The binder covers a mixed surface on a subtilisin inhibitor domain-containing protein from Thermomonosporaceae: a strand bearing a glutamate, a helical stretch with two aspartates, and loops that contribute nonpolar side chains and further acids. The binder is an antibody Fv, with its heavy chain (HC) and light chain (LC) each numbered sequentially. Every structure and binding effect described here is computed, not measured.

Target sequence: MRGLRSATTLAMVAAALSVTAAPAALADSGRLTLGIRWHDTGVTETVTLSCDPVGGTHPDAADACADLAKADGDITRIPPANAVCVAVYEPVTAYASGTWNGRSVYFSKVCTNDACADVATGGNVFHF

Starting design: VH: QITLKESGPTLVKPTQTLTLTCTVSGFSLLSFRVHWIRQPPGKALEWLGVILNQGETYYNAAFMSRLTITKDNSKNQVVLTMNNMDPVDTATYYCARQHGFLIRKDYWGQGTLVTVSS VL: DIQMTQSPSSLSASVGDRVTITCKASQDIYSLLAWYQQKPGKAPKLLIYDASTRRTGVPDRFSGSGYGTDFTFTISSLQPEDIATYFCQQYLTKDPTFGQGTKLEIK

Each variant is built on the best design so far, called the reference, and compared with it. The starting design, the first reference, cannot be placed on the target with confidence.

HC I103Q + LC Y30L is expected to hurt, and neither mutation is kept. One makes a nonpolar CDR-H3 residue polar, and the other removes an aromatic ring from CDR-L1. Neither design has a reliable pose, so contacts cannot explain the loss.

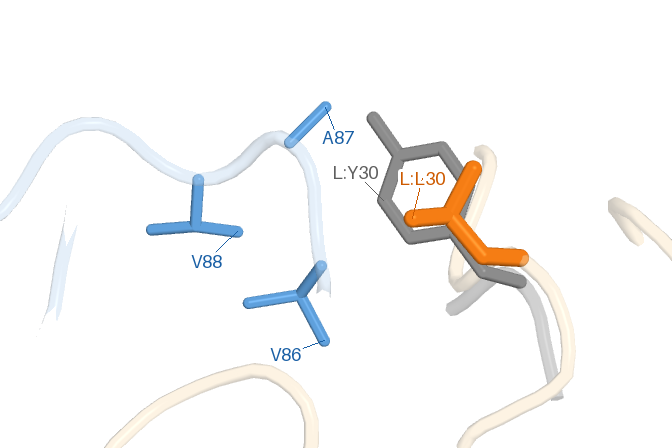
LC Y30L near target V86, A87 and V88, with the old side chain gray, the new one orange and target residues blue. Each close-up shows one of several predicted models, with close polar atoms joined by dashes; the text follows the consensus of the predictions, so the two can differ.

HC R33I, in CDR-H1, gives a predicted loss and is dropped. A long, positively charged side chain becomes a branched hydrocarbon. Losing that charge may be unfavorable against an acidic surface, but the binding geometry remains too uncertain to say.

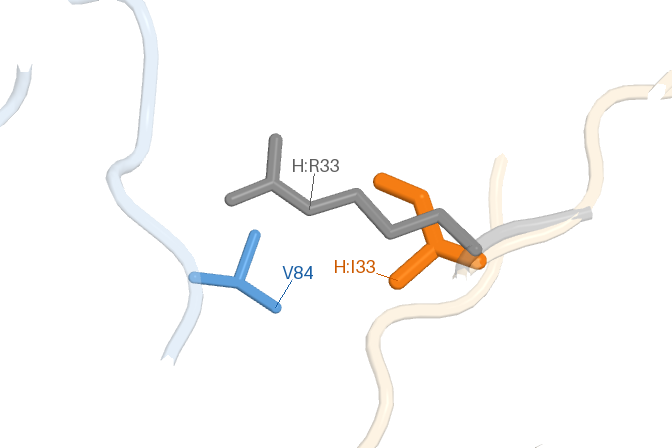
HC R33I near target V84, with the old binder laid onto the new pose.

HC L52Y is predicted to destabilize the complex, so the starting design remains the reference. Tyrosine brings a bulky ring and a hydroxyl to CDR-H2, but there is no trustworthy pose from which to read a cause.

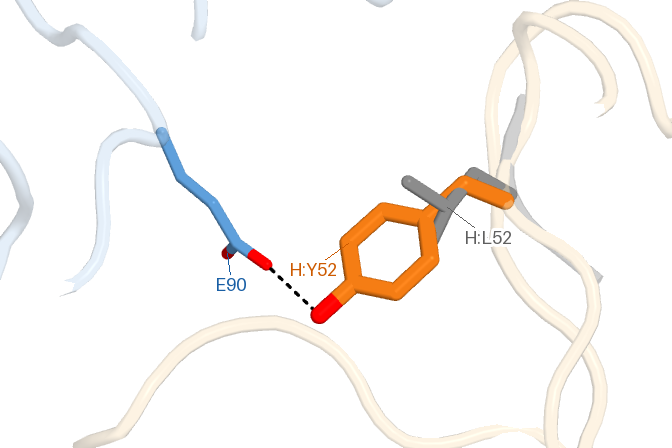
HC L52Y near target E90, with the old binder laid onto the new pose.

HC F101P brings a large predicted gain and becomes the reference. The Fv now has a defined pose, in which this CDR-H3 proline rests against target D114, A115 and D118 in the helix, and against H127. Proline is compact and restricts the backbone, so it may hold the loop in a shape that fits the helix. With no dependable pose for phenylalanine, the effects of size and stiffness cannot be separated.

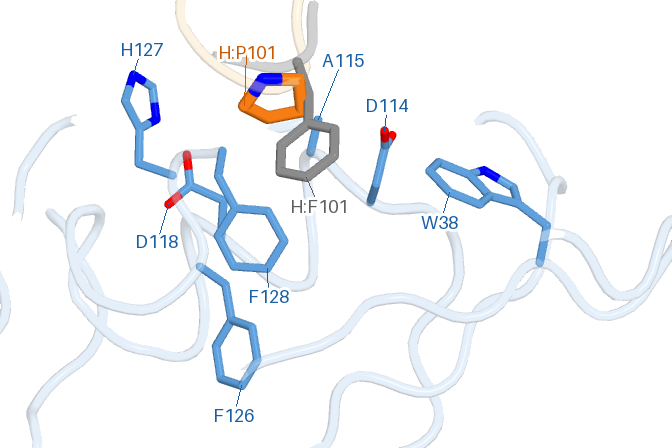
HC F101P among target W38, D114, A115, D118, F126, H127 and F128.

HC R33K is expected to help and is carried forward. Arginine forms a salt bridge with target E45 and a hydrogen bond to the backbone of target F128, whereas lysine keeps only the salt bridge. The contacts alone do not account for the gain, though lysine's smaller charged tip may be easier to accommodate.

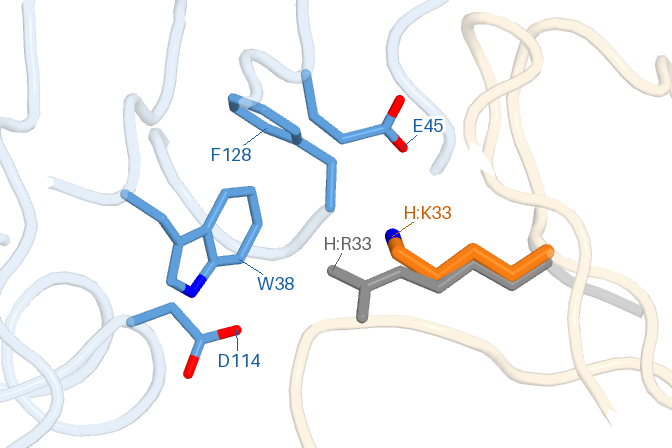
HC R33K with target W38, E45, D114 and F128.

HC H99T + HC P101K is predicted to destabilize the complex severely and is discarded. In CDR-H3, HC H99 lies against target P59, D60 and H127 and hydrogen-bonds to D60, while threonine makes no lasting contact. Lysine at HC 101 still touches target D114 but leaves A115, D118 and H127, reaching F128 and bonding to the backbone of F126 and F128.

The pose shifts as well: HC Y58 meets target V43, LC Y30 meets target V88, and HC Q54 loses its hold on target E45. The new contacts apparently do not make up for the old arrangement, although neither mutation can be blamed alone.

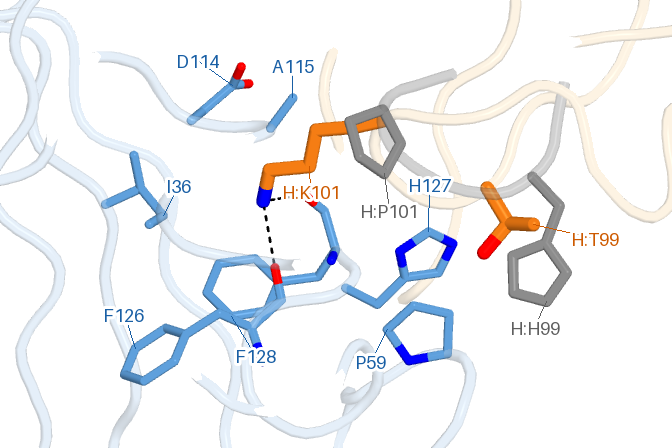
HC H99T + HC P101K with target I36, P59, D114, A115, F126, H127 and F128.

For HC N53H + HC P101T the result is a large predicted loss, and the reference stands. Histidine at HC 53, in CDR-H2, replaces a backbone hydrogen bond to target E45 with a side-chain one and also touches target F128. Threonine at HC 101 bonds to target D118 but gives up D114, A115 and H127. Elsewhere, LC Y30 and LC K94 pick up target V88 and W38, respectively, while HC Q54 parts from target E45 and HC H99 from target H127. Losing proline's broad contact is a plausible cause, though the pair does not isolate it.

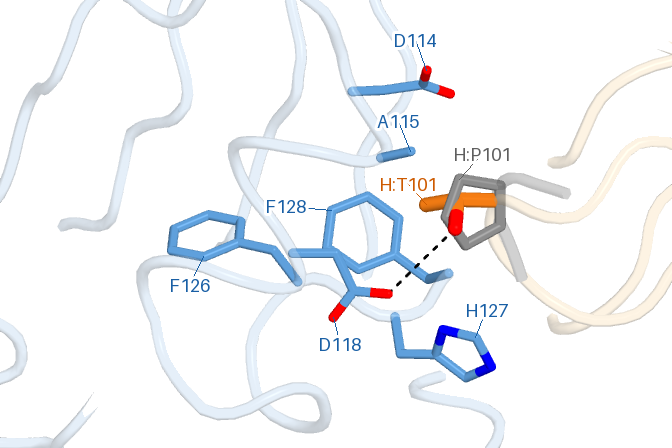
HC P101T with target D114, A115, D118, F126, H127 and F128.

HC Q54H + HC H99R is expected to hurt badly and is not kept. HC Q54 ties CDR-H2 to the target strand, bonding through its own backbone to E45 and through its side chain to the backbone of T46. Histidine merely leans on E45. Arginine at HC 99 forms a salt bridge with target D60 but loses histidine's close fit against P59, D60 and H127. Matching a charge seems insufficient to offset the fit lost across these sites.

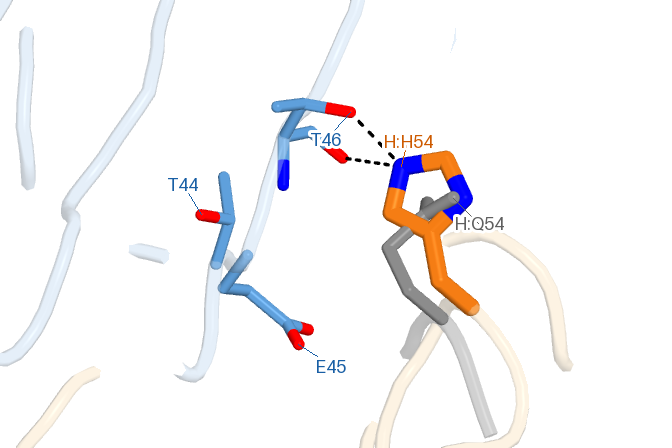
HC Q54H beside target T44, E45 and T46.

HC R104H leaves predicted binding about the same, so arginine stays. Neither side chain engages the target consistently, which suggests that this CDR-H3 position contributes little directly.

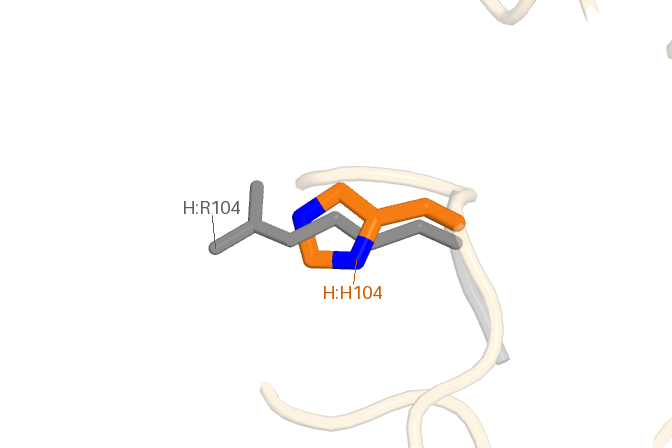
HC R104H, with no target residue close enough to draw.

HC Y58S is also predicted to be roughly neutral and is not adopted. The CDR-H2 tyrosine only grazes target T41 and V43, and serine makes no persistent contact. So marginal a contact appears to be dispensable.

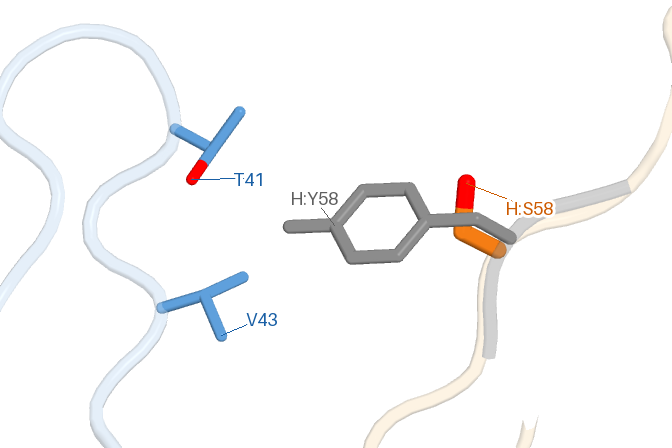
HC Y58S near target T41 and V43.

A predicted loss follows from HC L52H, and leucine is retained. Leucine sits against target E45, and histidine does too while adding a hydrogen bond to it. The neighbors adjust: HC N53 and HC Q54 gain hydrogen bonds to target T46, but the bond from the HC Q54 backbone to target E45 disappears. That bond may be worth more than its replacements, or burying a polar ring may cost more than it returns. Additional hydrogen bonds do not guarantee a better design.

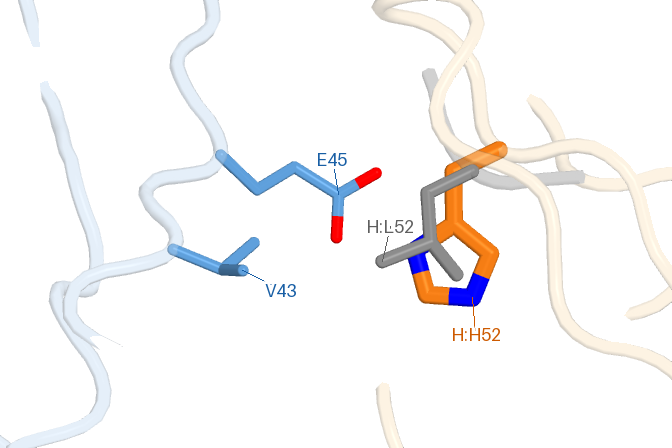
HC L52H beside target V43 and E45.

HC N53L + HC K105F is predicted to stabilize the complex, and both mutations enter the reference. Leucine at HC 53 preserves the backbone hydrogen bond and packing with target E45 and adds nonpolar contact with target F128. HC Q54 gains a hydrogen bond to target T46, while HC K33 loses its salt bridge to target E45. HC 105, in CDR-H3, has no sustained target contact as either residue. Leucine offers the more visible explanation, but phenylalanine could act through loop shape or charge, so the credit belongs to the pair.

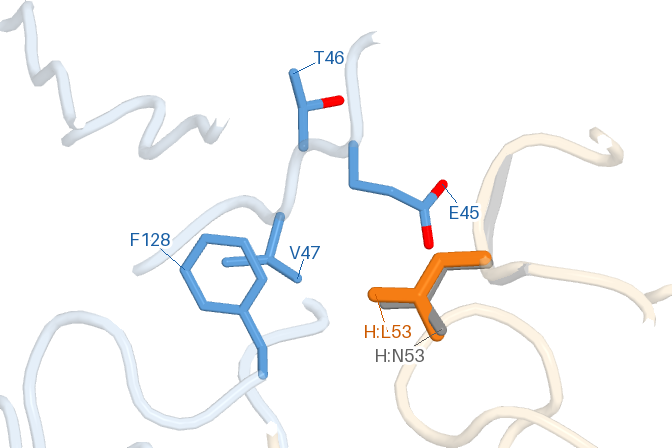
HC N53L with target E45, T46, V47 and F128.

HC P101W + LC L32F is expected to hurt and is set aside. Tryptophan still covers target A115, D118 and H127 and adds a hydrogen bond to D118, but loses D114. LC 32, in CDR-L1, touches target V86 as either residue. Nearby, HC H99 trades target H127 for P59, HC S31 comes off target P59, and HC L53 comes off target F128. The large ring at HC 101 may be displacing its neighbors, although a cost from the LC mutation cannot be excluded.

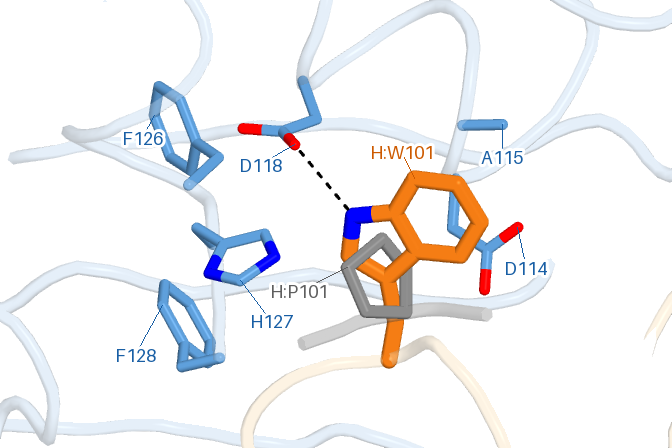
HC P101W with target D114, A115, D118, F126, H127 and F128.

HC K33M produces a large predicted loss, so lysine stays. In the reference, lysine only brushes target E45 and F128, yet with methionine the Fv can no longer be placed reliably. Such light contacts do not explain an effect this large. Methionine is similar in length but uncharged, which suggests that a positive charge near the target's acids matters even without a steady salt bridge. The loss with HC R33I fits that reading.

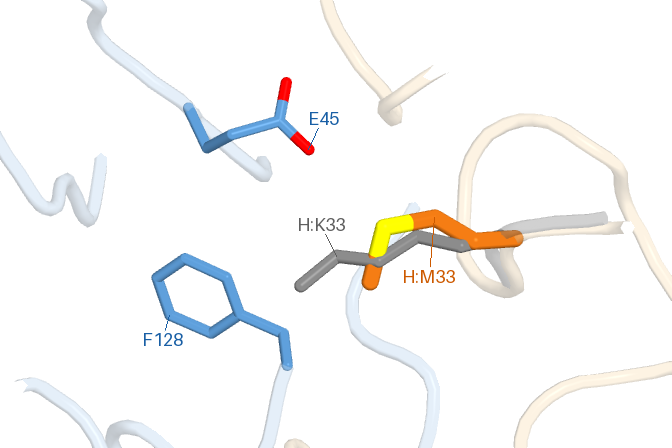
HC K33M near target E45 and F128, with the variant laid onto the earlier design's pose.

LC K94N makes little predicted difference, and the reference is unchanged. This CDR-L3 lysine lies along target E90 and forms a salt bridge with target D114, whereas asparagine hydrogen-bonds to E90. Either the new bond compensates or the salt bridge is worth little, as is common for charge pairs exposed to water.

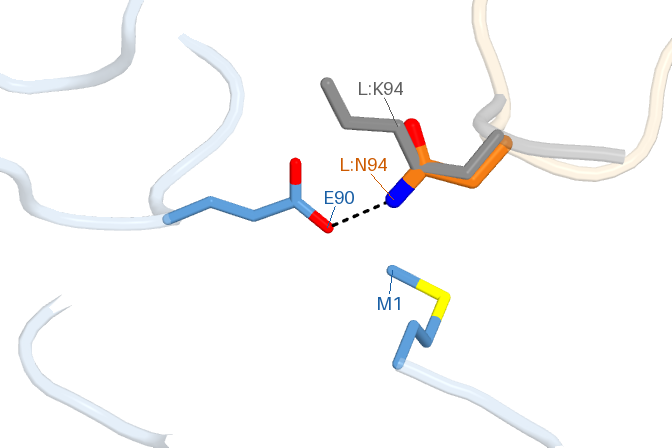
LC K94N near target M1 and E90, with the old binder laid onto the new pose.

The best design overall carries HC R33K + HC N53L + HC F101P + HC K105F. It shows a large predicted gain over the start and has a confidently modelled interface.

Final design: VH: QITLKESGPTLVKPTQTLTLTCTVSGFSLLSFKVHWIRQPPGKALEWLGVILLQGETYYNAAFMSRLTITKDNSKNQVVLTMNNMDPVDTATYYCARQHGPLIRFDYWGQGTLVTVSS VL: DIQMTQSPSSLSASVGDRVTITCKASQDIYSLLAWYQQKPGKAPKLLIYDASTRRTGVPDRFSGSGYGTDFTFTISSLQPEDIATYFCQQYLTKDPTFGQGTKLEIK

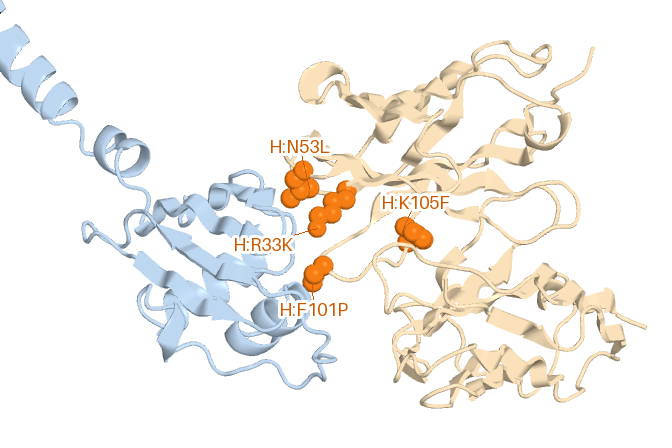
The whole final complex, with the target pale blue, the binder pale orange and side chains that differ from the start as orange spheres.

Against this target, the predictions favor a CDR-H3 that fits closely onto the helix and adjoining loops. Proline at HC 101, against target D114, A115, D118 and H127, has the clearest support. Beside it, HC L102 covers target A115 and HC H99 spans target D60 and H127, although that histidine is only ever replaced in paired mutations.

Along the strand, they favor leucines at HC 52 and HC 53 against target E45, the latter also reaching F128, and glutamine at HC 54 bonding to target E45 and T46. The evidence for HC 53 and HC 54 likewise comes from pairs. HC 33 does best with a positive charge, and with lysine over arginine. Around this core, HC L30, S31 and F32 cover the target loop at T57 and P59, while LC Y30, L32 and L92 supply nonpolar contact with target V86 and V88. HC 58, HC 104 and LC 94 each tolerate the one substitution tried.

The predictions argue against removing the charge at HC 33, placing a ring at HC 52, or giving up proline at HC 101. They also disfavor variants that break the bond from the HC Q54 backbone to target E45, even when new hydrogen bonds or a salt bridge appear in exchange.